The target is a death-on-curing protein from unclassified Acidobacteriota, possibly just one domain of it: MTSCRADPGEFLFYQTEDGRTRLQVRMEGETVWLSHRDMAELFQTTKQNVNLHIQNIFDEGELTPEANVKDYVTVQTEGSRQVERRVAHCNLDVIISVGYRVKSLRV

The starting binder is a nanobody, numbered sequentially rather than by an antibody scheme: QVQLVESGGGLVQAEGSLRLSCLVSGDSISDNNVGWYRQAPGKQREFVARIDYRGSTRYADSVRGRFTISKDNSKKTLYLQMGSLQPEDTAVYYCRLLSDSTYWGQGTQVTVSS

In silico complex, binder last:
Amino acid sequence: MTSCRADPGEFLFYQTEDGRTRLQVRMEGETVWLSHRDMAELFQTTKQNVNLHIQNIFDEGELTPEANVKDYVTVQTEGSRQVERRVAHCNLDVIISVGYRVKSLRV
Amino acid sequence: QVQLVESGGGLVQAEGSLRLSCLVSGDSISDNNVGWYRQAPGKQREFVARIDYRGSTRYADSVRGRFTISKDNSKKTLYLQMGSLQPEDTAVYYCRLLSDSTYWGQGTQVTVSS
């Protein structure tokens, strides 16, 4: 393991209140960052539903992507190959807003 | 690799019509949220129209009733039919796909002359 990783960041593990979900939460810039898939797991919903809420948050002007989104390079398996993909991560402000929107729609 | 390629822009007279197309490769247009955005000179990029993964559409107030968004999943193409065009619709129009990340096309210029 080298200390020269391109995107090291600090990580925290978070476990949901029901104990079912364990997330690896990236910490950078005095905030936390989660991918869309992480938020889907956190809120017990689909990635597509999370993406809908993110889209609405930005289109409605509640938050801006420039201030609230960063891409991190991840390695993903596609068939028999591993590829590096740029995956968007959202900061705490977006995470909170998605959470409210998911709760509102489920109620 | 996800790529979005817009086409169909051009110069058109006021009250004219244009149809923009966006070919999506490397991801599914049917499973993701897709939309059109535009940026006029000196202004921020703004929302125009979108279709979510369920097929529900939404429009900015400034284009409601004049623009129609649609998609053809088999052709992996997103469309924007623009009618009753006005000079204030002049902008670079961008296709967007939101999946594991946000993907943008290169943009296509629409210029509406009076």

The site is mainly helical, running from target K47 to E60 and taking in H36 and R37, with strand residues V69, D71 and A88 nearby. All structures and binding effects here are computed estimates that experiments would have to confirm. Each design mutates the current lead, initially the starting nanobody, and is compared with it.

Q: Binder R54 in CDR2 grazes target L52, while D100 in CDR3 forms a salt bridge with target K47 and a backbone hydrogen bond with A88. What does R54->F/D100->N do?

A: Predicted affinity falls sharply, and no reliable pose emerges. Removing the charge that pairs with K47 is a plausible cause, though the phenylalanine may contribute.

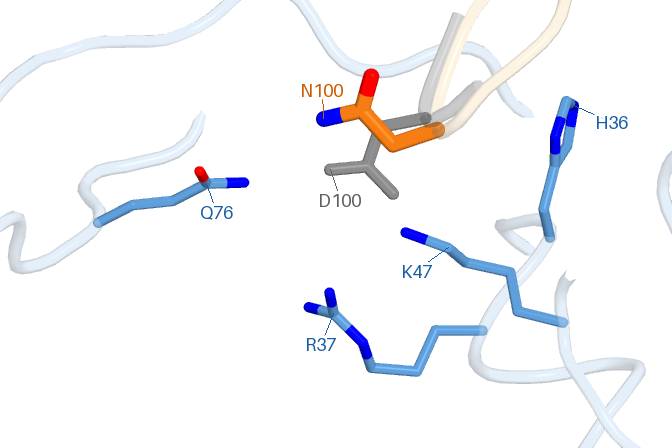
D100->N, laid onto the earlier pose, with target H36, R37 and K47 (old side chain gray, new orange, target blue). These views use one predicted model apiece and draw its polar contacts as dashes; the description keeps to bonds found in a majority of the models.

Q: Binder V34 in CDR1 lightly touches target Q55, and S101 in CDR3 brushes target H36, D71 and A88. How does V34->I/S101->G fare?

A: The predicted effect is strongly negative, with the pose uncertain. Such faint contacts explain little, but glycine might loosen CDR3.

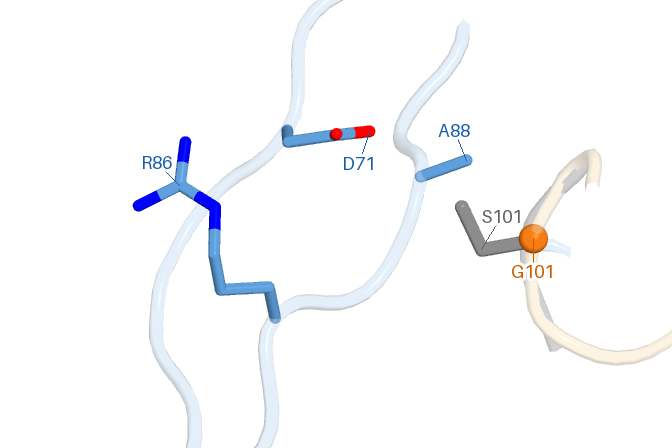
S101->G with target D71, R86 and A88.

Q: Binder Y53 in CDR2 rests against target Q48, N49 and L52, and L98 in CDR3 against target N51, I54 and Q55. What follows from Y53->F/L98->V?

A: Predicted affinity falls, and the binder cannot be placed reliably. Either the missing hydroxyl or valine's shorter reach could be responsible.

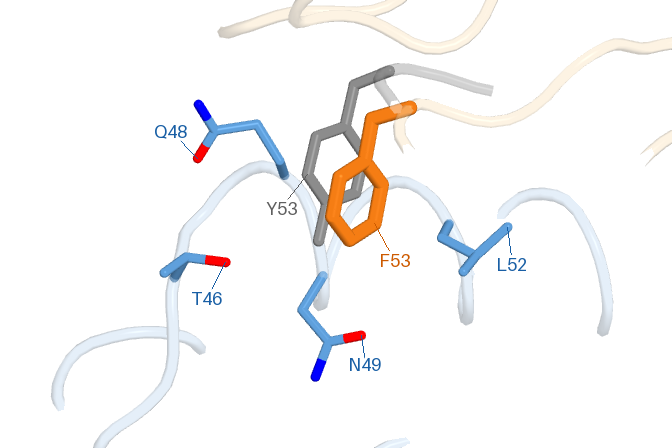
Y53->F with target Q48, N49 and L52.

Q: In CDR2, binder R54 and R58 just reach target L52 and E60, respectively. What about R54->K/R58->K?

A: Predicted affinity holds about level. Binder K54 has no stable contact, while K58 still grazes E60. Both keep their charge at the interface's edge, which probably makes the swaps easy to absorb.

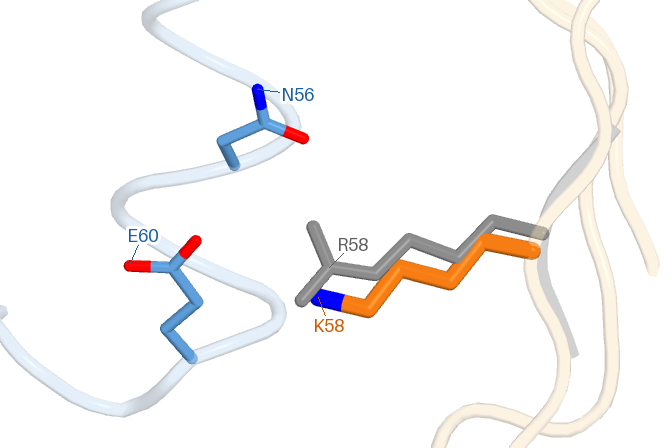
R58->K with target N56 and E60.

Q: Binder S99 in CDR3 hydrogen-bonds through its backbone to target H36 and N51, and R54 skims L52. What comes of R54->K/S99->P?

A: The predicted effect is negative, and no dependable pose is found. Since R54->K was just tolerated, suspicion falls on proline, which restricts the backbone and has no amide hydrogen to donate.

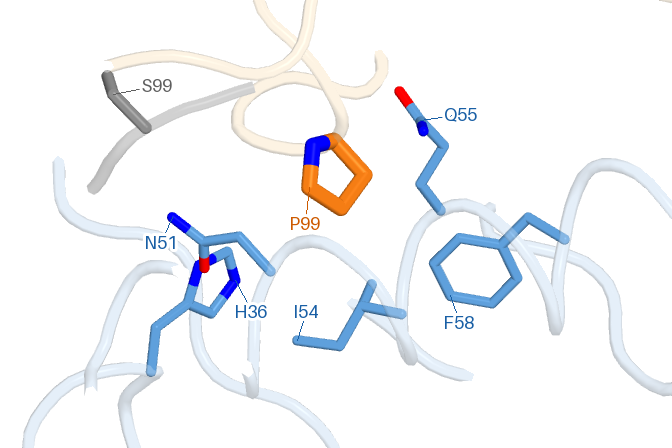
S99->P, laid onto the earlier pose, with target H36, N51 and Q55.

Q: Binder V34 and R54 make only glancing contact with target Q55 and L52. Does V34->L/R54->S matter?

A: The predicted effect is roughly neutral. Binder L34 still brushes Q55, and S54 has no lasting partner. Neither original side chain seems essential here.

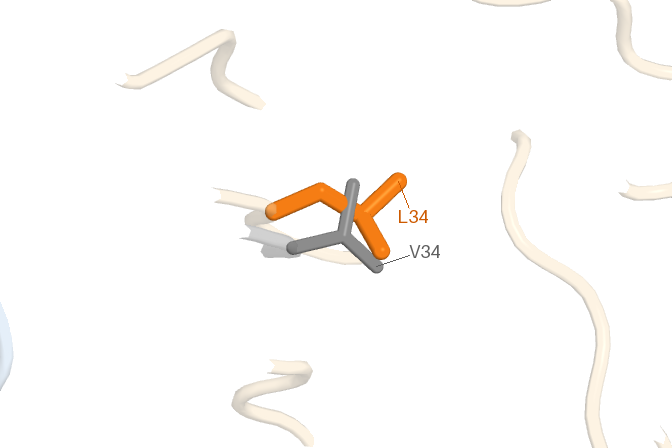
V34->L, with no target residue close enough to draw.

Q: Binder Y53 lies against target Q48, N49 and L52, with R58 at the fringe of E60. How does Y53->F/R58->H compare?

A: Predicted affinity falls, leaving the pose unresolved. Both designs with Y53->F lose ground, suggesting that the hydroxyl suits this partly polar patch, although neither isolates it.

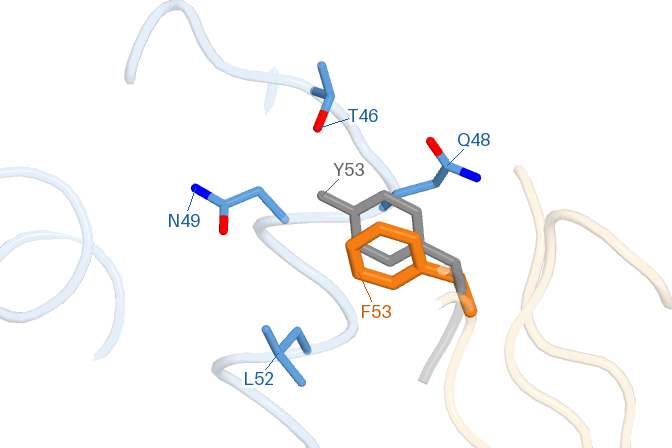
Y53->F with target T46, Q48, N49 and L52.

Q: What happens with Y53->L/L98->E, which replaces the binder's ring on target L52 and its leucine against target N51, I54 and Q55?

A: Predicted affinity falls steeply, without a trustworthy pose. Leucine lacks the ring's broad face, and glutamate would put a charge beside nonpolar I54, so both may hurt.

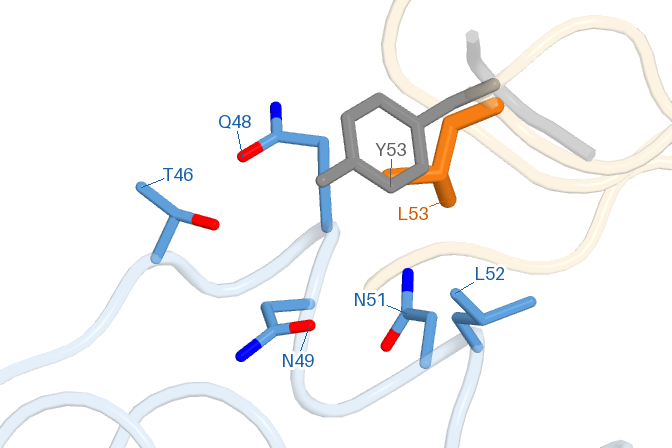
Y53->L with target Q48, N49, N51 and L52.

Q: Binder D31 in CDR1 grazes target Q48, which Y53 also contacts, along with N49 and L52. What does D31->H/Y53->T bring?

A: A large negative effect is predicted, and the binder's placement is unclear. Threonine keeps a hydroxyl but is probably too short to cover the patch; the histidine's share is unknown.

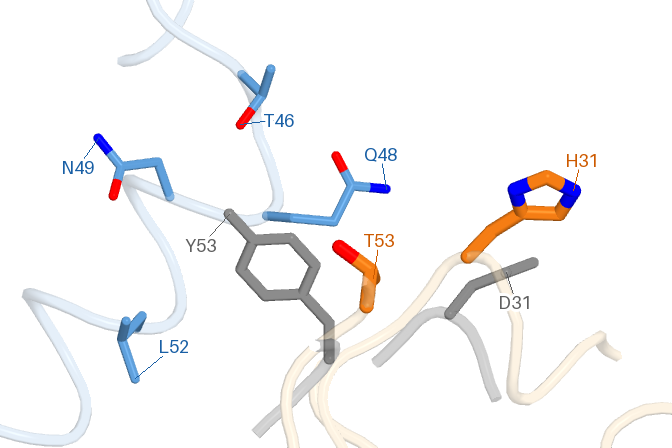
Y53->T and D31->H with target Q48, N49 and L52.

Q: Binder R58 skims target E60, and Y103 in CDR3 has no consistent target contact. What is the result of R58->K/Y103->F?

A: Predicted affinity rises, making this the current lead. Binder K58 has no regular partner, and F103 only brushes target R86, so the contacts do not explain the gain.

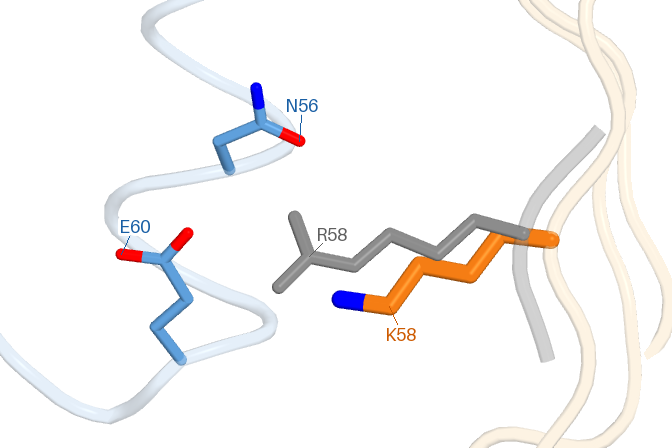
R58->K with target N56 and E60.

Q: In the current lead, binder N33 in CDR1 hydrogen-bonds to the backbone of target N51 and leans on Q55. T102 in CDR3 grazes target R86. How does N33->S/T102->I do?

A: The predicted effect is negative. Binder S33 hydrogen-bonds to Q55 and I102 settles against target F58 and V69, but the N51 bond goes. Binder Y53 and R96 also stop packing on L52 and Q55, respectively. These losses may outweigh the new nonpolar contact.

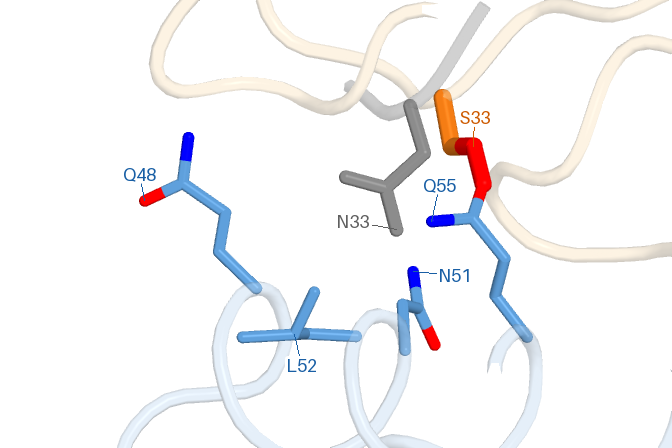
N33->S with target N51, L52 and Q55.

Q: Binder L98 sits against target N51 and Q55, while D100 pairs with K47 and the backbone of A88. What does L98->I/D100->N change?

A: Predicted affinity falls. Binder I98 keeps the same neighbors, but N100 offers only a hydrogen bond to K47, and the A88 link disappears. Losing the salt bridge is the likelier cause, consistent with the first design.

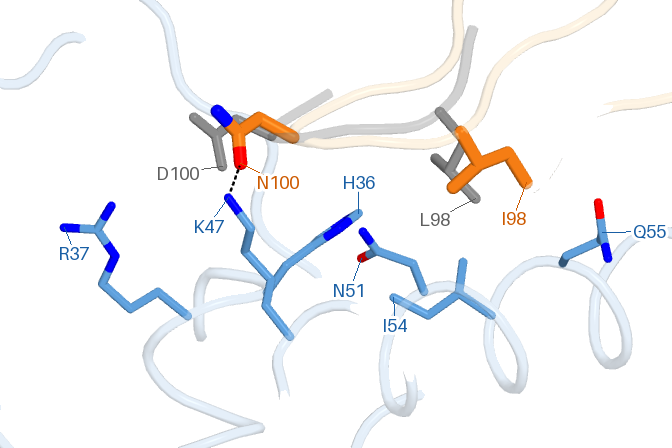
D100->N and L98->I with target R37, K47, N51 and Q55.

Q: Binder R50 in CDR2 lies on target Q55, hydrogen-bonds to N56 and forms a salt bridge with D59; R54 skims L52. What about R50->H/R54->L?

A: Predicted affinity falls. Binder H50 stays on Q55 and hydrogen-bonds to it and D59, while L54 has no persistent contact. Binder F47 gains packing on D59, and K58 a salt bridge with E60. The lost arginine bonds or an exposed leucine could be the cost.

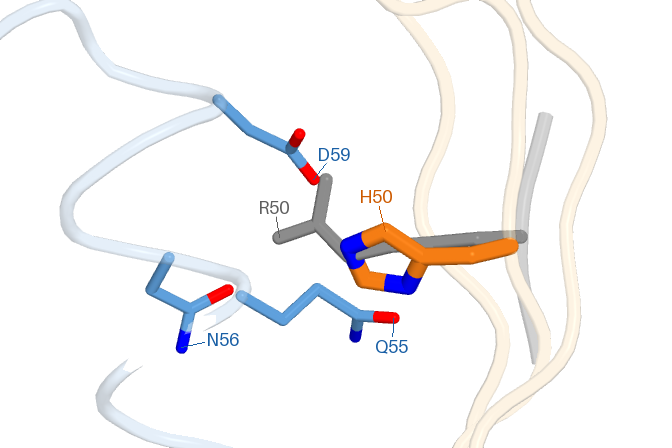
R50->H with target Q55, N56 and D59.

Q: Binder D52 in CDR2 rests on target L52, and the backbone of S99 bonds to target H36 and N51. How does D52->S/S99->T turn out?

A: The predicted effect is negative. Binder S52 keeps its contact, but T99 loses the backbone bonds, perhaps because its branching shifts the loop. Binder N33 trades N51 and Q55 for the backbone of Q48, and Y53 slips off L52. New packing by binder F47 on D59 and D100 on H36 apparently cannot compensate.

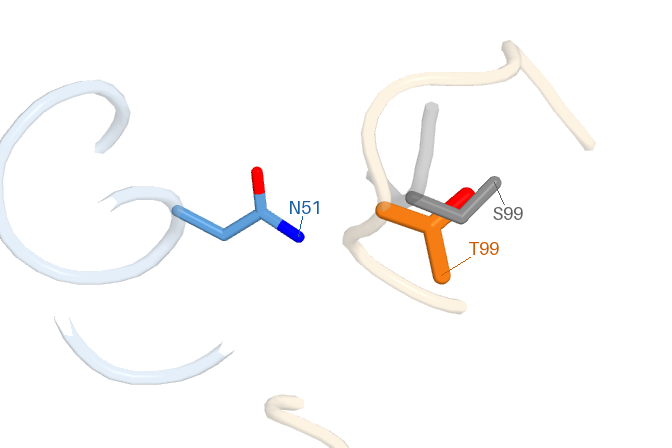
S99->T with target N51.

Q: Binder R50 engages target Q55, N56 and D59, and T102 just reaches R86. What does R50->H/T102->I do?

A: Predicted affinity rises, and this becomes the current lead. Binder H50 packs against Q55 and D59, hydrogen-bonding to the latter, while I102 meets target V69. Binder F47, K58 and L98 gain contacts with D59, E60 and I54, respectively, though Y53, R96 and D100 lose ones with N49, Q55 and A88. Each mutation appeared earlier in a design that lost ground, so their benefit seems to depend on context.

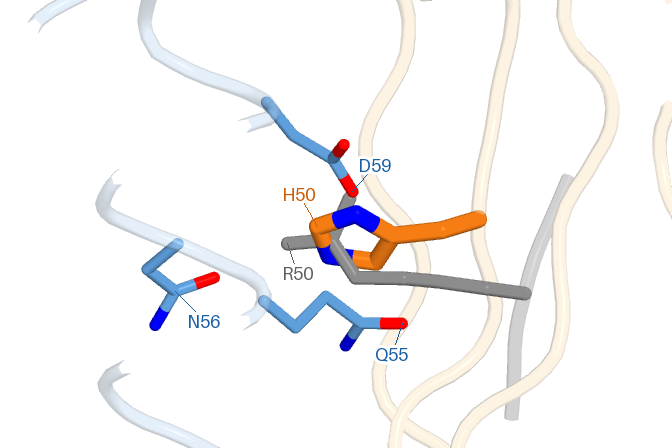
R50->H with target Q55, N56 and D59.

Q: Binder N33 now rests on target Q55, and L98 on N51, I54 and Q55. What follows from N33->S/L98->I?

A: The predicted effect is positive, and the design takes over as the current lead. Binder S33 and I98 keep those same neighbors. Binder H50 gains a hydrogen bond to target N56, and D31 swaps its backbone bond to Q48 for packing. Binder D100 loses packing on K47, and S101 its bond to the backbone of A88. A subtly better fit along the helix may explain the gain, but neither mutation alone can be credited.

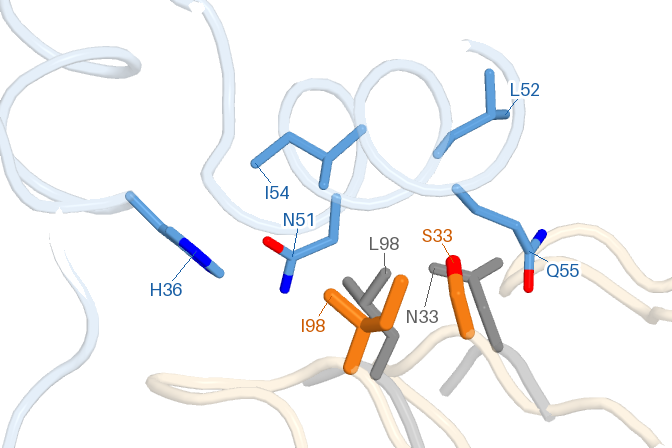
L98->I and N33->S with target N51, I54 and Q55.

Q: Binder Y53 lies on target Q48 and L52, and S101 hydrogen-bonds to target D71. How does Y53->W/S101->A fare?

A: Predicted affinity falls. Binder W53 packs on Q48 and bonds to its backbone but leaves L52, as does binder R54. Alanine cannot keep the D71 bond. Either loss could account for the decline.

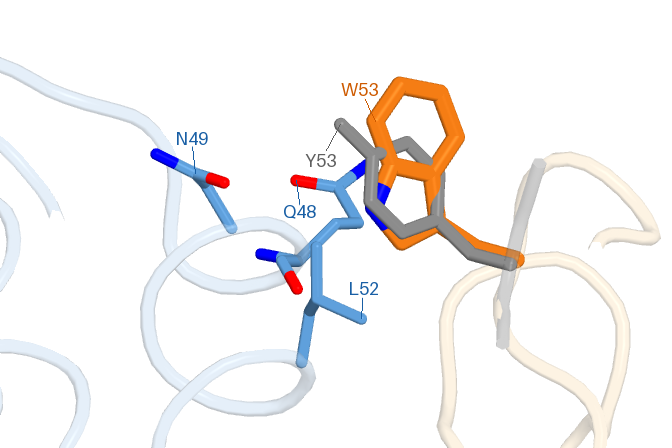
Y53->W with target Q48, N49 and L52.

The best design overall carries N33->S/R50->H/R58->K/L98->I/T102->I/Y103->F. Its predicted affinity is far above the starting nanobody's, with moderate confidence in the modelled interface. Its sequence is: QVQLVESGGGLVQAEGSLRLSCLVSGDSISDNSVGWYRQAPGKQREFVAHIDYRGSTKYADSVRGRFTISKDNSKKTLYLQMGSLQPEDTAVYYCRLISDSIFWGQGTQVTVSS

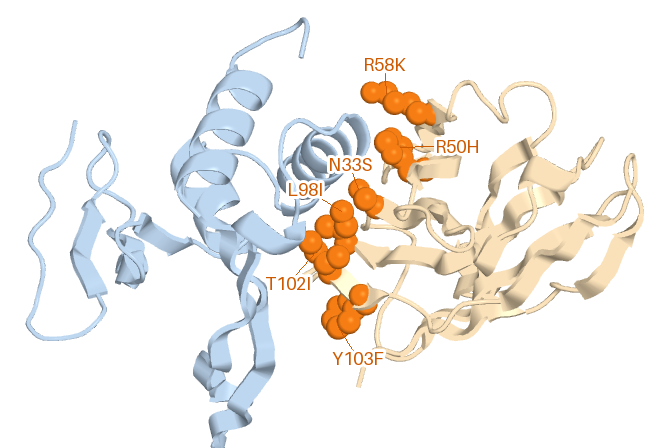
The final complex, with the target pale blue, the binder pale orange and the mutated side chains as orange spheres.

What does this target want from a binder? The predictions favor leucine or isoleucine at binder position 98, against target N51, I54 and Q55, and tyrosine at 53, across Q48 and L52. In the final combination, binder I102 also covers target F58 and V69, and S33 rests on Q55.

Around that packing, they favor matched charges and hydrogen bonds. Binder D100 pairs with target R37 and K47, K58 with E60, and R96 with D59. Binder Y37 and H50 also hydrogen-bond to D59, while S99 bonds through its backbone to target H36 and N51, and S101 bonds to D71.

The predictions argue against neutralizing binder D100, replacing Y53, S99 or S101, or putting valine or glutamate at 98. Position 54 accepts lysine or serine, whereas designs with a hydrophobic residue there fare worse. Because every design changes a pair of residues, these preferences are inferences, best tested in the combination where they will be used.